Designing a minibinder for a helix-turn-helix transcriptional regulator

The target is a helix-turn-helix transcriptional regulator: MAVVAGGVVDHDARFQRAIELIGKRWTGAVVKALMSKPARFNQLLAGIPGISDRVLTERLRELETEGLVERLVDPGPPVRVSYRLTARGRAVQPILFAMHGLGRQLTPAASAQASRTLTGPLVP

The starting binder is: EEEEVEEDYSEEEMKGMAKFVKKLRKELKPAFKKLGLDMKKYKNPQNTMRRYQKLAKKNPELRKAMIAAILKQLRKVLQ

In silico complex, binder last:
Amino acid sequence: MAVVAGGVVDHDARFQRAIELIGKRWTGAVVKALMSKPARFNQLLAGIPGISDRVLTERLRELETEGLVERLVDPGPPVRVSYRLTARGRAVQPILFAMHGLGRQLTPAASAQASRTLTGPLVP
Amino acid sequence: EEEEVEEDYSEEEMKGMAKFVKKLRKELKPAFKKLGLDMKKYKNPQNTMRRYQKLAKKNPELRKAMIAAILKQLRKVLQ
Repeated sequence: MAVVAGGVVDHDARFQRAIELIGKRWTGAVVKALMSKPARFNQLLAGIPGISDRVLTERLRELETEGLVERLVDPGPPVRVSYRLTARGRAVQPILFAMHGLGRQLTPAASAQASRTLTGPLVP
Repeated sequence: EEEEVEEDYSEEEMKGMAKFVKKLRKELKPAFKKLGLDMKKYKNPQNTMRRYQKLAKKNPELRKAMIAAILKQLRKVLQ
């Protein structure tokens, strides 16, 4: 087979992007809040202490892009938008919980970077 | 014996957690054996993950195995 669709495609870049998203602050909280039922933006905002409107917007967009959340539009009136986990998003939730308990960093590079940030070449 | 489960799982969360713990248990078995730990003592699905995390804090080999297993499952889910 001349084309190796899955093997030649740079799925490592997509995996890395998903790993970075999953490791960001608030991602776990958003996924957990959606585990039991779909929610509207303001319900998520109220249900996740400390999250800002802007960060919630970013996380939902990133989660949608990675196929973990889908956005549901009920045309109304009034138009109602809600979010829910996809099947993939629900499968990720226990993995996020496991990651949280081990610390938020899953890769040696992320851990090494955290250590080196204190003494890195960017220090004046 | 401390008291309460720190988290309330919905039925969907518990189902997903139990399924993931089953896969994780398979991956962690060699490390448990090497450490002389009996996996059968960690069967309660409501607290197994937290107990594994607690063991991993004390046992670098188990932590390493958990990280590897987590990344393996994450890759399968995100493929």

Every structure and every effect on binding described here comes from computation, not measurement.

Could you say whether, after the substitutions Y9->H and F20->E, the binder is predicted to attach better than before?

Prediction: No, it attaches less well, so the starting design remains the baseline, the best so far. Binder loop residue 9 loses its faint touch on target F97. In helix 1, E20 still meets target P94 and I95 but no longer reaches A98. A charge against this nonpolar patch is probably costly, though the step does not separate the two substitutions.

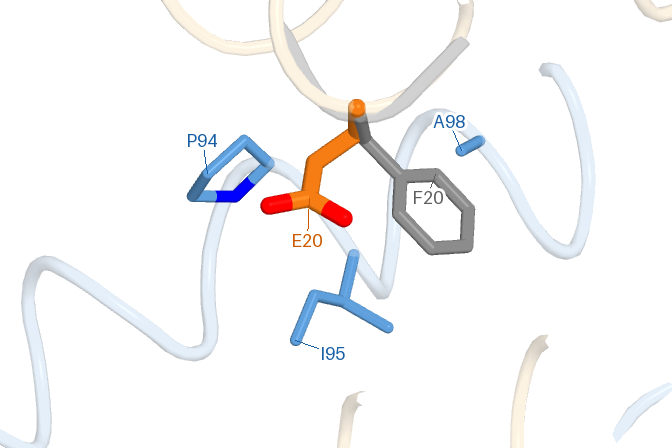
F20->E by target P94, I95 and A98, with the old binder laid onto the new pose; the old side chain is gray, the new one orange and target residues blue. Dashes in these pictures mark polar contacts in a single prediction; the discussion ignores those that don't recur across predictions.

Does the E12->D variant gain or lose predicted affinity for the target?

Prediction: Neither; affinity is about unchanged, and the baseline keeps E12. This helix 1 glutamate only grazes target M35. The shorter aspartate has the same charge and makes no lasting contact, so there seems little to lose.

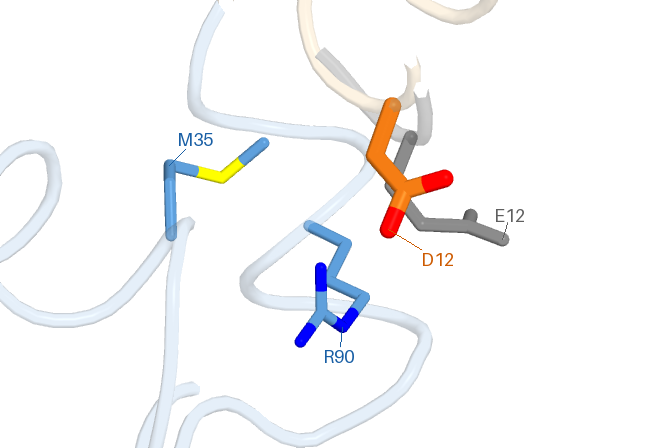
E12->D near target M35 and R90.

Is modelled binding gained or reduced with Q53->N?

Prediction: Neither, and Q53 stays. From binder helix 2, glutamine hydrogen-bonds to the backbone of target F97 and A98 and rests against G101. Asparagine, a carbon shorter, retains only the G101 contact, which suggests that those hydrogen bonds add little.

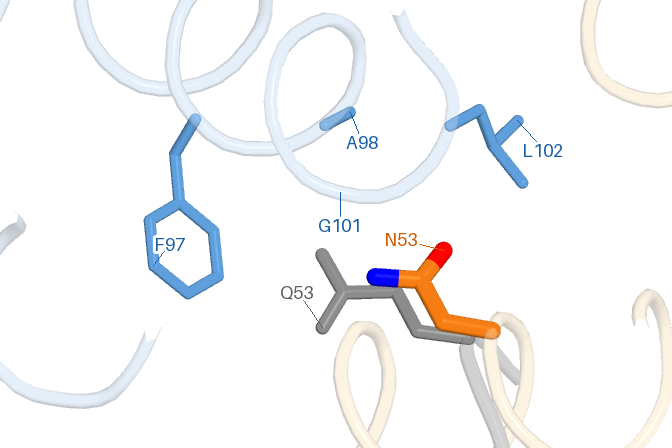
Q53->N beside target F97, A98, G101 and L102.

After K57->P and Q73->M, is the binder expected to attach better?

Prediction: No, it attaches less well, and both are dropped. In helix 2, P57 loses the lysine's light touch on target G101, while residue 73 in helix 3 skims target I95 as before. The binder shifts: its Y9 meets target K32 and its L71 meets target F15 and I19, but its I70 leaves target A98 and its Q53 loses the bond to target F97. Proline may distort the helix, although either substitution could be responsible.

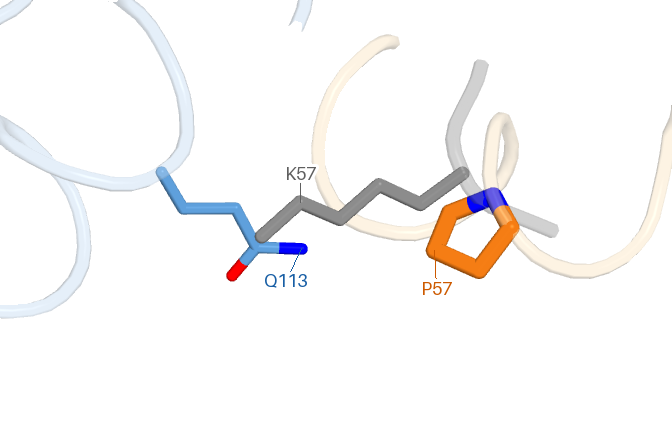
K57->P with target Q113, the old binder overlaid on the new pose.

Does the variant with Q53->Y and L71->W gain or lose computed affinity?

Prediction: Neither; it roughly matches the baseline, which stands. Binder Y53 gives up the backbone hydrogen bonds and lies against target L102. In helix 3, W71 settles onto target F15 and I19, which leucine hardly reaches. The pose moves, bringing binder E13 and Q46 to target F97 but parting binder F20, M66 and I70 from target P94, L102 and A98, respectively. Gains and losses may cancel.

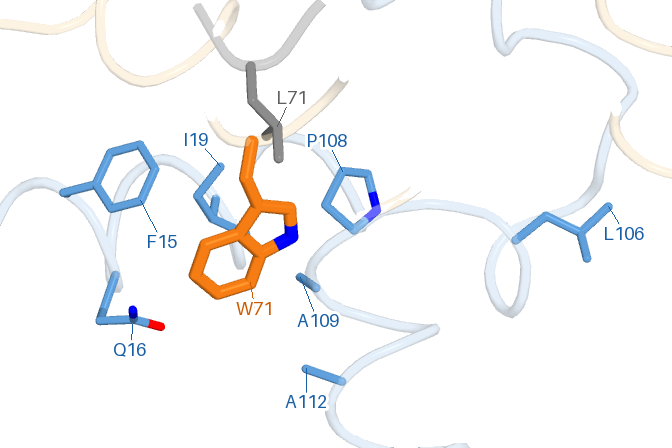
L71->W among target residues including F15, I19 and L106.

Is predicted binding gained or reduced with G16->Q?

Prediction: Gained, by a large margin, and this becomes the baseline. Glycine in binder helix 1 has no side chain and scarcely meets target P94, whereas glutamine lies against target M35, R90 and P94. Nearby, binder E12 now also engages target M35 and R90, and target I22 passes from binder L74 to L78. Glutamine probably fills an empty space at the interface, and it may also steady the helix better than flexible glycine.

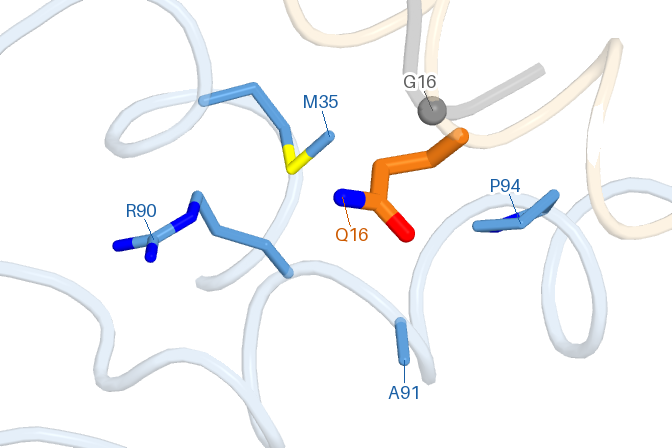
G16->Q with target M35, R90, A91 and P94.

Could you say whether E13->Y with Q53->S makes the modelled binder attach better?

Prediction: No, it attaches far less well, and neither is kept. In helix 1, Y13 touches target M35 and Q93 but cannot form glutamate's salt bridge with target K32. Binder Q53 meets target G101 and L102 in this baseline, and the small serine reaches only G101. Binder E12 also leaves target M35, and binder I70 leaves target M99. The broken charge pair is a plausible cause, but serine may contribute.

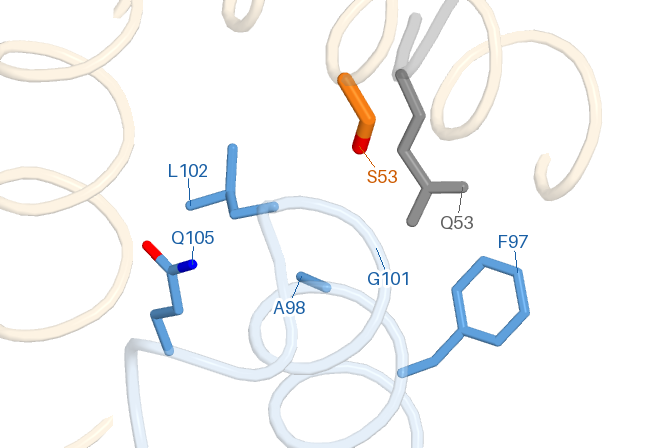
Q53->S near target F97, A98, G101, L102 and Q105.

Does Q73->M on its own raise or lower predicted affinity?

Prediction: It lowers affinity, so Q73 stays. Either side chain only brushes target I95. Further along helix 3, binder L74 picks up target F15 and I22 as binder L78 lets go of I22. These contacts do not clearly explain the loss.

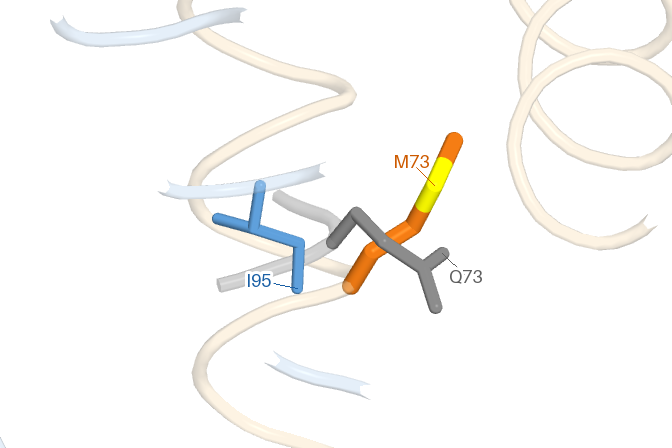
Q73->M beside target I95.

Is computed binding gained or reduced with A56->F and L78->F?

Prediction: Greatly reduced, and the pair is discarded. In the baseline, A56 in helix 2 just reaches target L102, and L78 at the end of helix 3 nestles against target F15, A18 and I22. The variant cannot be placed reliably, so its contacts are unknown. One or both rings may be too bulky for the available room.

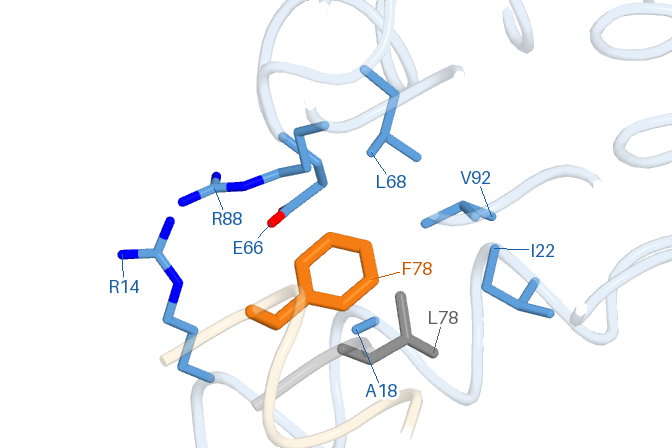
L78->F with target residues including R14, A18, I22 and R88.

With F20->W and I70->V, is the binder expected to hold the target better?

Prediction: No, it holds far less well, and the baseline stands. Binder F20 covers target P94, I95 and A98, while I70 in helix 3 covers target A98 and M99. No dependable arrangement emerges for the variant. Enlarging one side chain while shrinking the other could spoil their shared fit against this target helix, but their separate effects are unknown.

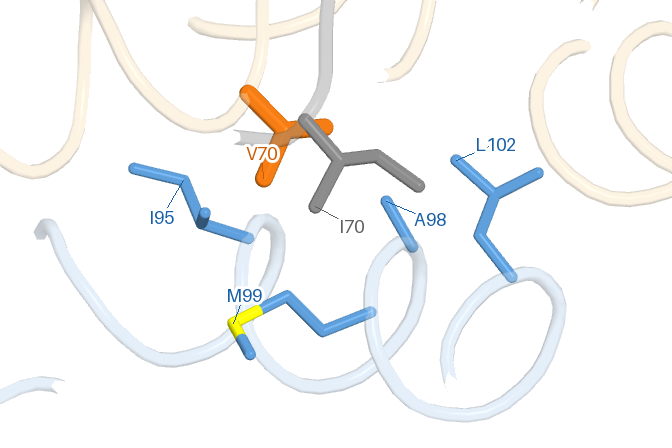
I70->V by target I95, A98, M99 and L102.

Does the F20->L variant gain or lose modelled affinity?

Prediction: Neither; affinity is much the same, and F20 is retained. Leucine keeps the contacts with target P94 and I95 and gives up A98. Nonpolar cover for the first two therefore seems sufficient, with no need for an aromatic ring.

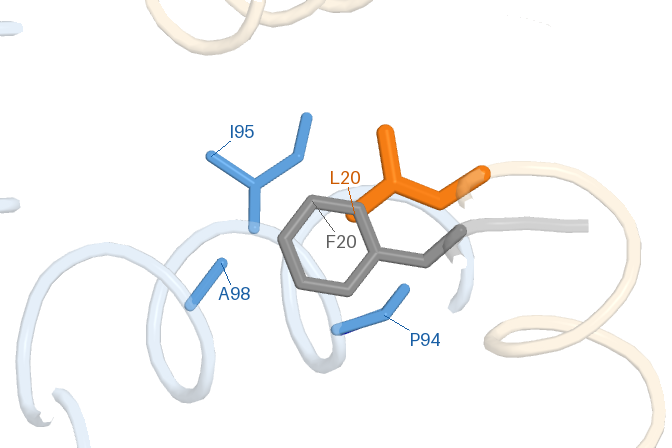
F20->L against target P94, I95 and A98.

Is binding predicted to be gained or reduced with V77->I and L78->K?

Prediction: Sharply reduced, and both are set aside. In helix 3, binder V77 makes a backbone hydrogen bond to target R88 and contacts target A91 and I95, while binder L78 sits on target F15, A18 and I22. The variant's position is too uncertain to read contacts from. Lysine's charge would suit that greasy patch poorly, though the larger I77 may also matter.

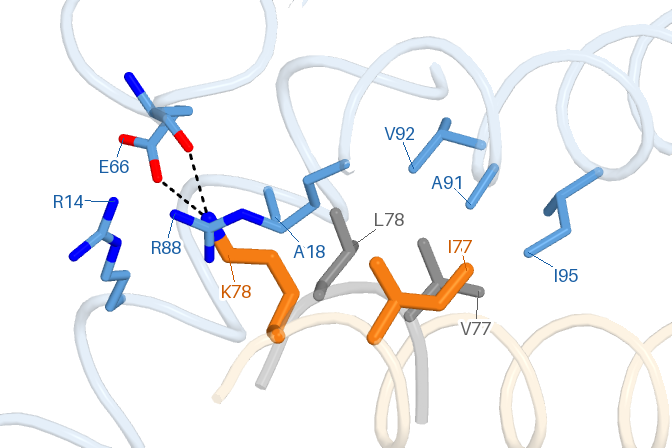
L78->K and V77->I near target residues including R14, A18, R88, A91 and I95.

Could you say whether the binder is computed to attach better after I70->L?

Prediction: No, it attaches less well, so I70 stays. Leucine meets target A98 and M99 just as isoleucine does, but binder F20 slips off target A98, and target I22 passes from binder L78 to L74. Since the two side chains are equal in size, their different branching probably alters the fit.

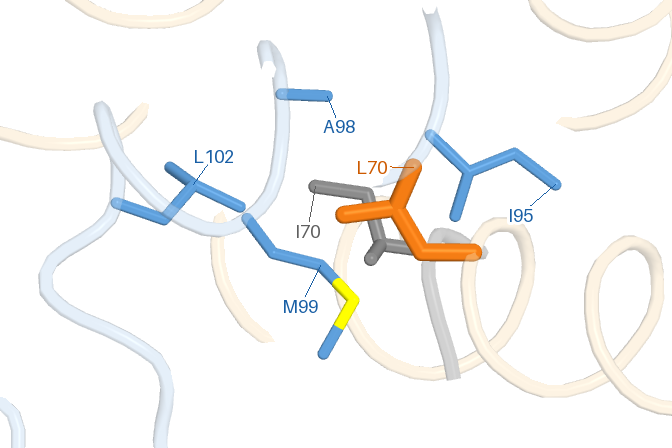
I70->L with target I95, A98, M99 and L102.

Does the variant with M14->I and Q46->I gain or lose predicted affinity?

Prediction: It gains affinity, and both substitutions enter the baseline. Residue 14 in helix 1 has no persistent target contact in either form. In helix 2, I46 leans on target F97, where glutamine makes no stable contact. Binder L74 also gains target F15 and takes over target I22 from binder L78. A nonpolar partner for the F97 ring is a plausible benefit, but an indirect effect of I14 cannot be excluded.

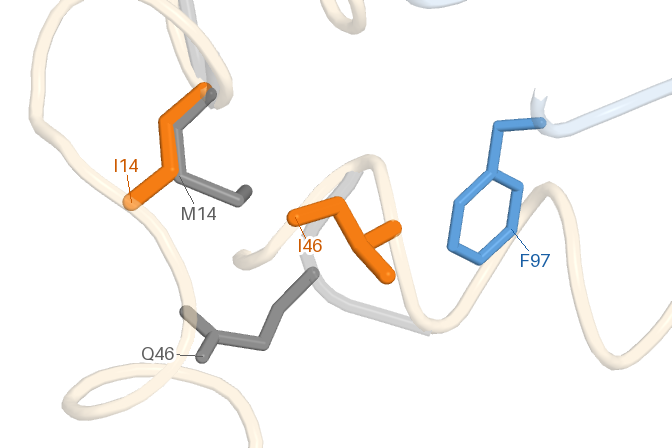
Q46->I and M14->I with target F97, the old binder overlaid on the new pose.

Is modelled binding gained or reduced with I67->V?

Prediction: Neither; it is about unchanged, and I67 remains. In this baseline, the helix 3 isoleucine only skims target L102 and L106, while valine rests against L106. The position appears to accept either branched nonpolar side chain.

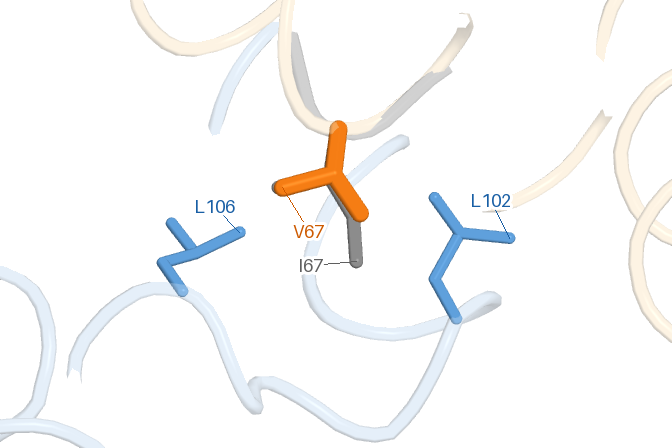
I67->V beside target L102 and L106.

After F20->R and V77->M, is the binder expected to attach better than the baseline?

Prediction: No, it attaches less well, and neither is carried forward. Binder R20 keeps target P94 and I95 but misses A98. Binder M77 retains the backbone bond to target R88 and the contact with A91, trading its packing against R88 for V92 and I95. Binder R63 also settles against target L102. A charge on the nonpolar patch under position 20 may outweigh the added contacts, echoing the step with F20->E, though neither charged residue is tested alone.

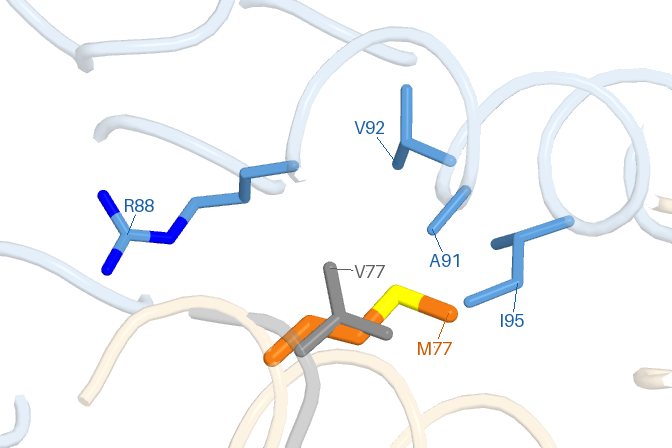
V77->M among target R88, A91, V92 and I95.

Does the E13->M variant gain or lose computed affinity?

Prediction: It loses affinity, and E13 is kept. Methionine preserves the contact with target M35 and adds Q93 and F97, but the salt bridge to target K32 disappears. Elsewhere, binder Q53 gains target L102, and target I22 moves from binder L74 to L78. In line with the step containing E13->Y, extra packing seems a poor replacement for the charge pair.

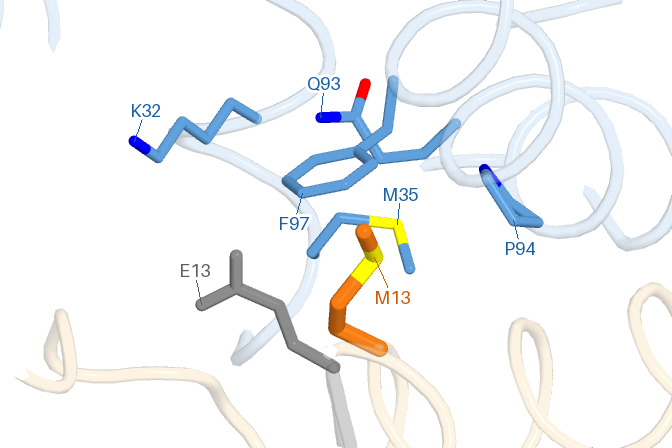
E13->M with target K32, M35, Q93, P94 and F97.

The best design overall carries M14->I, G16->Q and Q46->I and is predicted to bind far better than the start, with a confidently modelled interface. Its sequence is: EEEEVEEDYSEEEIKQMAKFVKKLRKELKPAFKKLGLDMKKYKNPINTMRRYQKLAKKNPELRKAMIAAILKQLRKVLQ

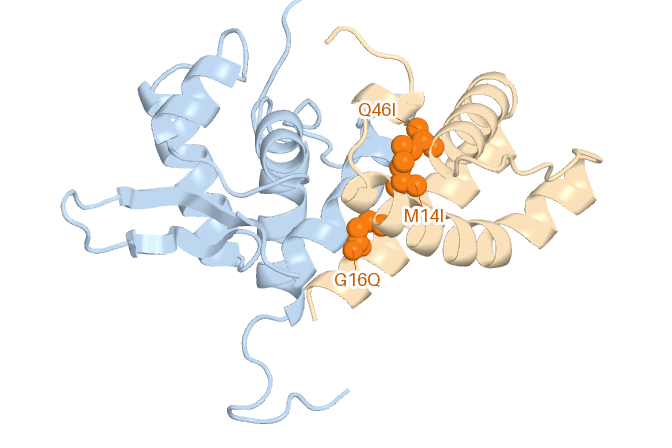
The whole final complex, with the target pale blue, the binder pale orange and the side chains that differ from the start as orange spheres.

What does this target want from a binder?

The predictions favor nonpolar cover along the target helix from P94 to L102, supplied by binder M17, F20, I46, M49, M66 and I70. Binder L74, V77 and L78 extend that cover over target F15, A18, I22, A91 and I95. At the more polar edge, they favor glutamate at binder position 13 to pair with target K32, and glutamine at binder position 16 to reach target M35, R90 and P94. Isoleucine at 46 is favored in company with isoleucine at 14. The binder tolerates leucine at 20, asparagine at 53 and valine at 67, but is modelled to bind better with isoleucine than leucine at 70, and with glutamine than methionine at 73.

The predictions argue against giving up the salt bridge at binder position 13. Less firmly, because these substitutions come in pairs, they also argue against charges at 20 or 78, larger aromatic side chains at 20, 56 or 78, and proline at 57.